The site on this M20 family metallopeptidase from a Chloroflexota bacterium poses a problem of mixed chemistry: its largely helical surface sets acidic and basic side chains beside aliphatic and aromatic ones. A binder, here a 125-residue nanobody, must cover the nonpolar parts without leaving buried charges unpaired. All structures and effects described are computed, from models scored at the interface, and none is measured.

Target sequence: MPAYSQNYLPRLQAYQDELLERLELLVNIDSGTGQVAGINHIMTYLERWLGDLGFTVTLHDSASFGQNLVARLKGKGEVRLLLVGHVDTVYSAGAVAAQPFEVRDGLAYGPGVIDMKSGVLMGMYALRVLLETGFEEFGELCFVFNNDEETGNCSTGRYRAGAGVLSFFRGCDEGAQRGR

Starting nanobody: QVQLQESGGGLVQAGGSLRLSCAASGRTFSDYLMGWFRQAPGKEREFVAAISWNGGKTKYVDSVKGRFTISRDNSKNTVYLEMNSLKPEDTAVYYCGAEFMGLLGFLKEEKIDYWGQGTQVTVSS

Folding the sequences together gives this model.
Amino acid sequence: MPAYSQNYLPRLQAYQDELLERLELLVNIDSGTGQVAGINHIMTYLERWLGDLGFTVTLHDSASFGQNLVARLKGKGEVRLLLVGHVDTVYSAGAVAAQPFEVRDGLAYGPGVIDMKSGVLMGMYALRVLLETGFEEFGELCFVFNNDEETGNCSTGRYRAGAGVLSFFRGCDEGAQRGR
Amino acid sequence: QVQLQESGGGLVQAGGSLRLSCAASGRTFSDYLMGWFRQAPGKEREFVAAISWNGGKTKYVDSVKGRFTISRDNSKNTVYLEMNSLKPEDTAVYYCGAEFMGLLGFLKEEKIDYWGQGTQVTVSS
């Protein structure tokens, strides 16, 4: 059996209750696009968590949308992976007070649960389990969490004029090129 | 960094009450899960009570349920432990602890980022 393909599901299942509590924590922070305080609160949380996992984390301020986060972890292999997510939601300030996080009949509810706070957490726990099993055969893992996906990723373009949506990819790629 | 200072300890007769306070200074207090722990002479430090960052949820060790109440006032950067119906078994040094965005259901002593110096509570029979 491949060493890296076994036992991931049982490890992930063991984290289910912890994941749900973290999801509650994140969902109960209002982070509608442009709600800088809520967005930055979540980014500080992710910065601390990714730092504890060994990532080098950089927060990038934007004028109107709060911070974007870039996190990098070098391994011992050659493959470079870029994982992209966002922490902003379509909901207005006060949405959490009107519909706080809850679990009913095995389903989670709340502003931004589906798009995409649950997906952010699934990525974080997939990463955590991968690292816990000793996987190091990547060149670099790069996480990008942006603050304005719901308005077309306008702040993402600010990092690379002319290239548009590939700005974060070029950031990750430039480090490898300089190493040559 | 966060600095924590407990107060309100002292000597009280069994059945009495005390209110502990833990004042925080430094970084944003509202980002932290706050907890109370205690250590009796010759014993390991044990969990007593904790409260979530926004005050919405609390957790207690079974031996204090119904007697102790944890609360927080984020405008004053303070967490409280109201202790009623005190027993000699409650005698200990009480410590305040803070964990950045901690998970109430997964609180572990080793995950606490900042500790206070402790305050002595002595319950006489």

Numbering is sequential along each chain, with no antibody scheme applied. Substitutions are always in the binder, and each variant is built on and compared with the incumbent, the best design so far.

F100M+L104Q is far inferior to the starting design by the score. In CDR3, Phe100 rests on the target's Thr44 and Tyr45, and the backbone of Leu104 hydrogen-bonds to the target's Glu21. The variant has no reliable placement, so the contacts cannot show whether losing the ring or the leucine's hydrophobicity matters more.

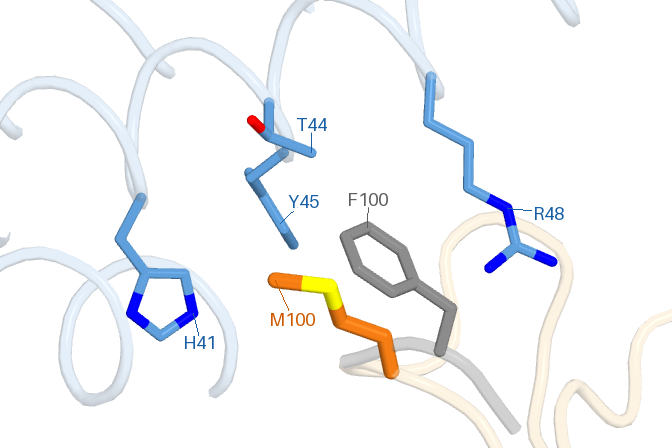
F100M near target His41, Thr44, Tyr45 and Arg48, with the old side chain gray, the new one orange and target residues blue. Here and below, any dashes link polar atoms that lie close in one sampled model; only those that persist from model to model count as bonds in the text.

K57G+F100Y is predicted to strengthen binding and becomes the incumbent. Glycine at CDR2 position 57 gives up a salt bridge to the target's Glu24, while Tyr100 keeps the packing on Thr44 and Tyr45 and extends it to Arg48. The wider coverage may explain the gain, although neither substitution is isolated; the salt bridge is evidently dispensable.

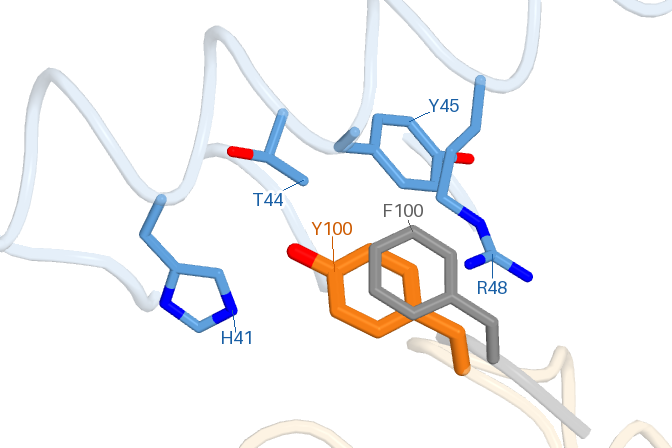
F100Y beside target His41, Thr44, Tyr45 and Arg48.

With G105L+F106I, predicted binding is much weaker. In the incumbent's CDR3, Gly105 makes a backbone hydrogen bond to the target's Glu21, and Phe106 lies against Asp17 and Glu18. The variant cannot be placed with confidence, perhaps because a side chain at 105 crowds this close backbone approach.

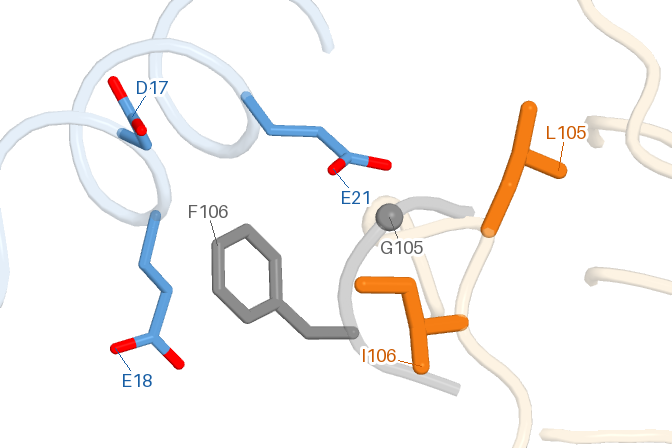
G105L+F106I overlaid on the incumbent's pose, with target Asp17, Glu18 and Glu21.

Y100H+L103I scores far below the incumbent, and its position on the target is uncertain. CDR3 Leu103 nestles among the target's Glu18, Glu21, Arg22 and Leu25, where even charged residues offer nonpolar methylene groups. Isoleucine branches nearer the backbone and may fit poorly, but the smaller, more polar ring at 100 could also contribute.

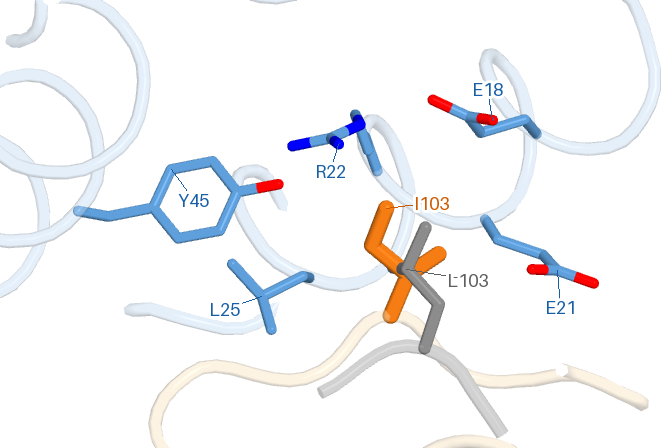
L103I among target Glu18, Glu21, Arg22 and Leu25.

L103E+F106Y is predicted to weaken binding greatly, leaving no dependable model of the complex. Glutamate would bring negative charge between the target's Glu18 and Glu21, a plausible penalty despite nearby Arg22. Tyrosine adds a hydroxyl to the ring that covers Asp17 and Glu18.

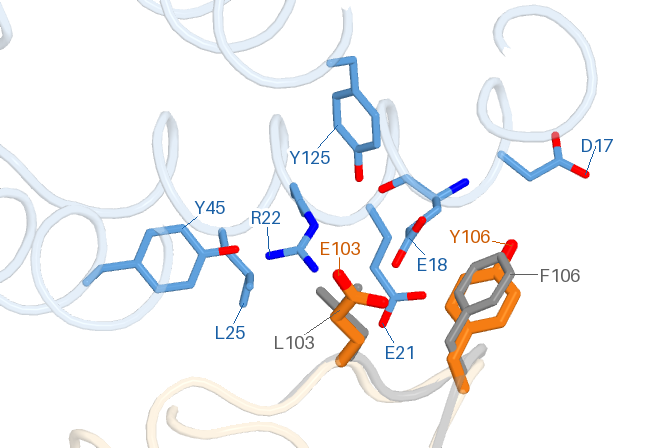
L103E+F106Y superposed on the incumbent's pose, near target Asp17, Glu18, Glu21 and Arg22.

Y100F+L103A is also far inferior by the score, with no settled binding geometry. Phenylalanine at 100 already packs on the target in the starting design, so suspicion falls mainly on alanine, which is probably too short to fill the space Leu103 occupies.

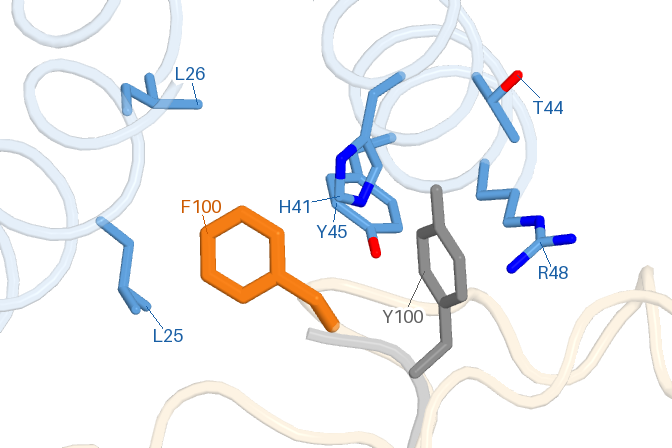
Y100F with target His41, Thr44, Tyr45 and Arg48.

For D31S+N54D+F106Y, predicted binding falls sharply and the placement is unreliable. CDR1 Asp31 packs against and hydrogen-bonds to the target's His41, whereas CDR2 Asn54 only grazes Asn28. Serine shortens the first side chain and aspartate charges the second. Tyr106 again accompanies a loss, but its share is unknown.

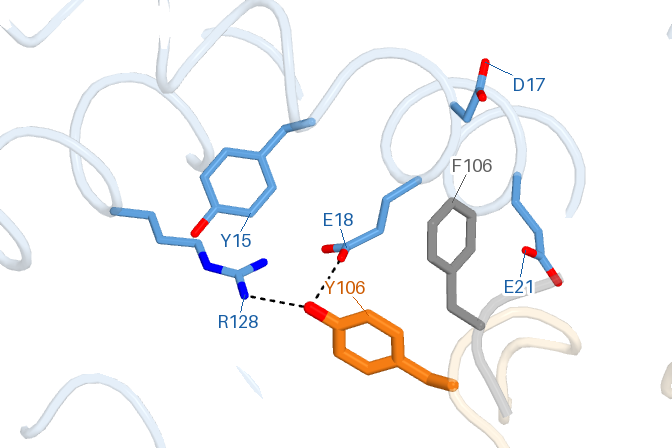
F106Y near target Asp17, Glu18 and Glu21.

D31E+G102T+G105R ranks far beneath the incumbent and yields no trustworthy pose. It lengthens the residue facing the target's His41 and replaces CDR3 glycines that brush Leu25 (Gly102) and bond to Glu21 (Gly105). Arginine might seem suited to this acidic stretch, but the loop may need glycine's small size or backbone freedom more than a complementary charge.

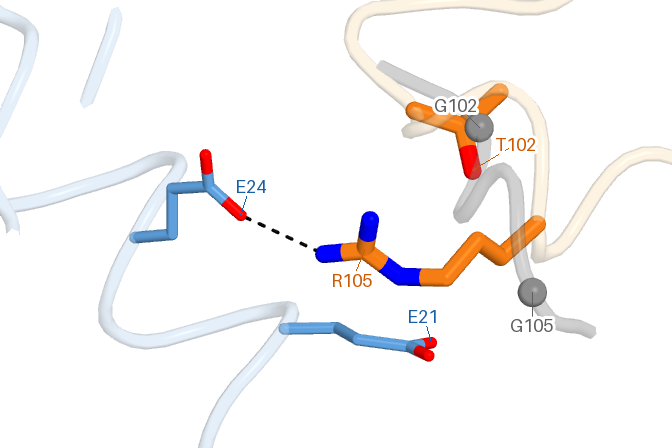
G105R and G102T with target Glu21 and Glu24.

Y100F+L103P+G105L gives much weaker predicted binding, without a well-defined interface. Proline removes the leucine's reach toward the target's Arg22 and Leu25 and constrains the backbone, while Leu105 adds bulk beside Glu21. Either could distort the loop.

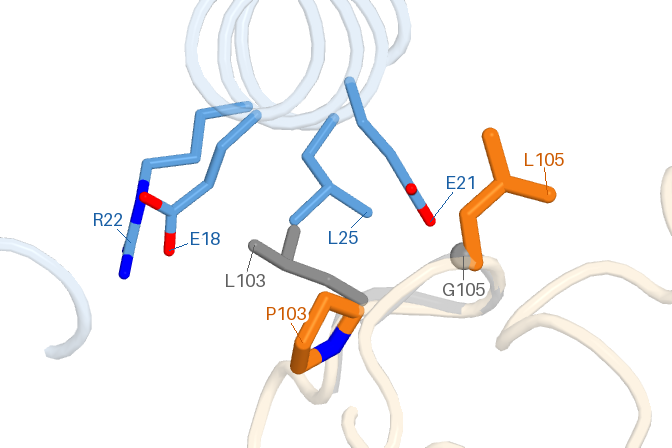
L103P+G105L laid over the incumbent's pose, with target Glu18, Glu21, Arg22 and Leu25.

D31L+Y100F+G105L is markedly inferior by the score and likewise lacks a credible placement. Leu31 cannot retain the side-chain hydrogen bond to the target's His41. Because Leu103 and Phe106 are intact here, the result adds to the suspicion that G105L is disruptive.

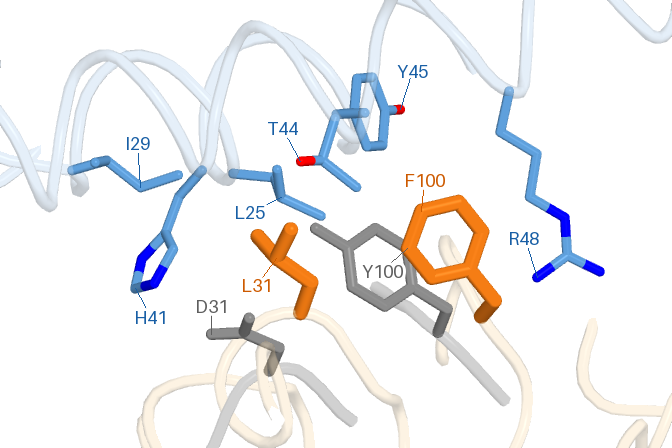
Y100F and D31L around target Ile29, His41, Thr44, Tyr45 and Arg48.

G102E+L103K+G105D is predicted to weaken binding severely, and no pose is assured. Charges replace the small or nonpolar residues facing the target's Glu21 and Leu25. Lysine could in principle pair with a glutamate, but burying it is costly, and the new carboxylates approach an already acidic helix.

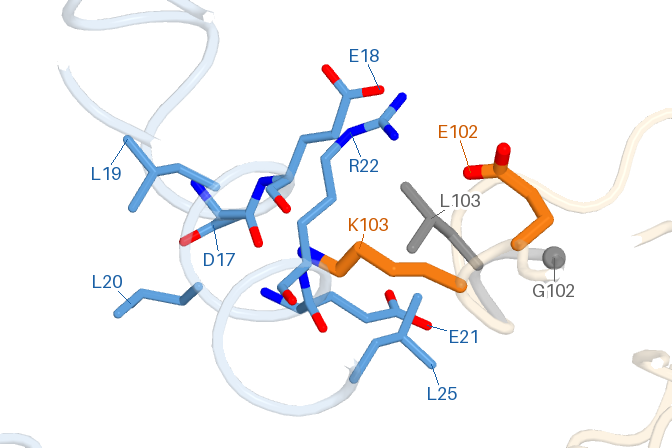
L103K and G102E overlaid on the incumbent's pose, near target Glu18, Glu21, Arg22 and Leu25.

With L103D+G105I+D113I, the score is far worse and the binding mode unresolved. Aspartate is short and charged where leucine packs, isoleucine adds branching at 105, and CDR3 position 113 can no longer form its salt bridge to the target's Arg48. These possible costs cannot be separated.

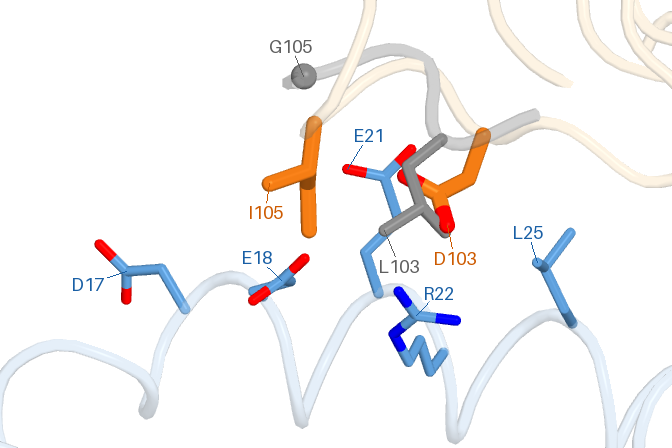
L103D and G105I superposed on the incumbent's pose, with target Glu18, Glu21, Arg22 and Leu25.

D31Y+Y100L+L104Y is superior by the score and becomes the new incumbent. Tyr31 trades the hydrogen bond to the target's His41 for packing across His41 and Thr44. Leu100 still covers Thr44, Tyr45 and Arg48, so a ring is not required there. Tyr104 keeps the backbone bond to Glu21, packs on that residue and gains a hydrogen bond to Glu24. Tyrosine's pairing of a broad face with a polar tip plausibly suits this acidic patch, although the gain belongs to the substitutions jointly.

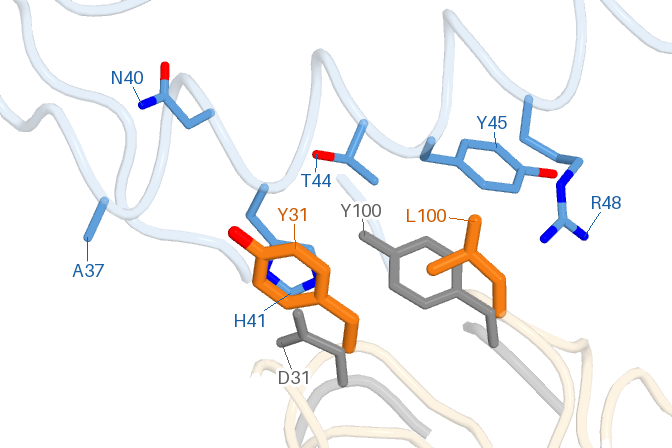
Y100L and D31Y against target His41, Thr44, Tyr45 and Arg48.

Predicted binding for L103Y+G105I+D113F is much weaker, with no convincing placement. Tyrosine may be too large for the leucine's niche between the target's Glu18 and Leu25. The variant also fills position 105 and removes the charge that pairs with Arg48.

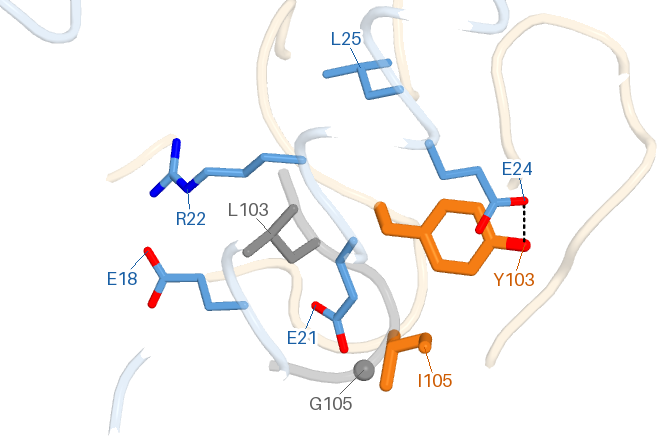
L103Y and G105I near target Glu18, Glu21, Arg22, Glu24 and Leu25.

Y31E+N54H+F106I is far inferior by the score, although it retains a defined pose. Glu31 touches the target's His41 but loses Thr44, Ile106 touches Glu18 but loses Asp17, and Leu100 no longer packs on Arg48. His54 makes only glancing contact with Glu24 and Asn28. Reduced packing at both ends of the site is a likely cause. The pose survives F106I here, which suggests that G105L caused its loss when those substitutions were paired.

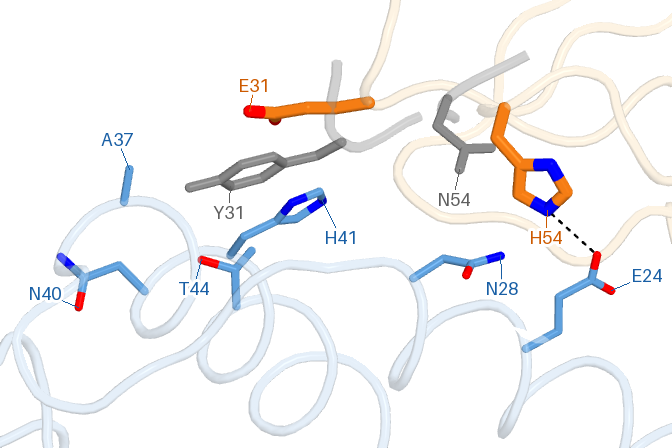
Y31E and N54H with target Glu24, Asn28, His41 and Thr44.

Y31I+L100F leaves predicted binding essentially unchanged, and the incumbent stays. Ile31 keeps the target's His41 and exchanges Thr44 for Ile29, while Phe100 adds His41 to the contacts Leu100 makes. Elsewhere, the binder's Trp53 loses His41 and Leu103 loses Glu18. Gains and losses appear to balance.

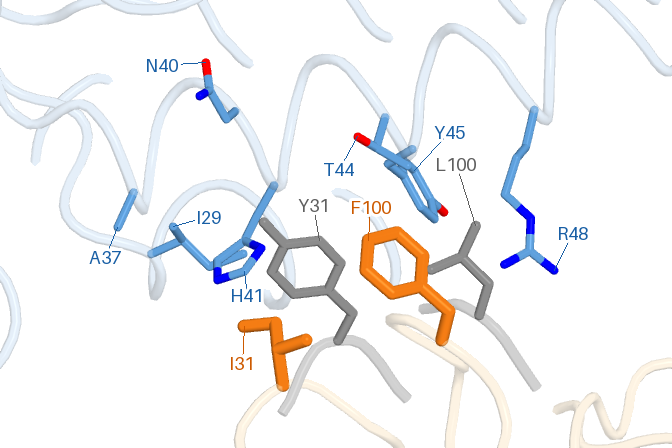
L100F and Y31I among target Ile29, His41, Thr44, Tyr45 and Arg48.

The best design overall carries D31Y+K57G+F100L+L104Y relative to the start. It is far superior to the starting nanobody by the score, and its interface is predicted with moderate confidence.

Final sequence: QVQLQESGGGLVQAGGSLRLSCAASGRTFSYYLMGWFRQAPGKEREFVAAISWNGGGTKYVDSVKGRFTISRDNSKNTVYLEMNSLKPEDTAVYYCGAELMGLYGFLKEEKIDYWGQGTQVTVSS

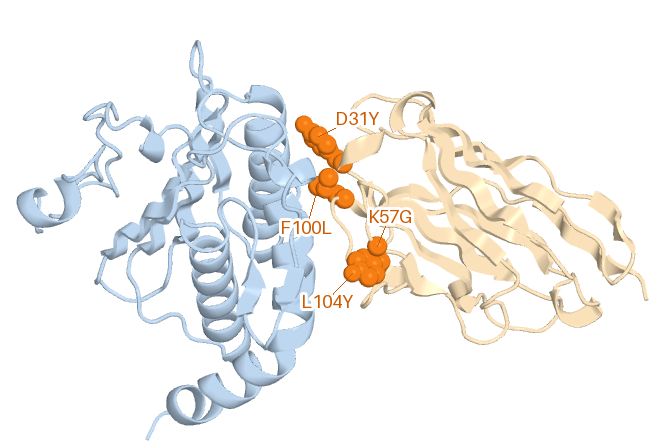
The whole final complex, with the target pale blue, the binder pale orange and side chains that differ from the start as orange spheres.

The predictions favor a binder that covers this charged surface mainly with uncharged side chains. Around the target's His41, Thr44, Tyr45 and Arg48, they favor sizable hydrophobic or aromatic residues: tyrosine or isoleucine at binder position 31, and leucine, phenylalanine or tyrosine at 100. Trp53 and Met101, which are never varied, pack on the target's Leu25 and His41. Along the acidic helix, the preferred CDR3 segment has leucine at 103 for packing, tyrosine at 104 to reach Glu24, glycine at 105 for the backbone bond to Glu21, and phenylalanine at 106 to cover Asp17 and Glu18. Asp113 retains its salt bridge to Arg48, whereas that of Lys57 can be given up.

The predictions argue most consistently against replacing Leu103 or Gly105, whether with charged, branched or bulky residues, and give no support to altering Gly102, Phe106 or Asp113. Every such variant scores far worse, though each carries several substitutions, so the preferences at individual positions remain inferences.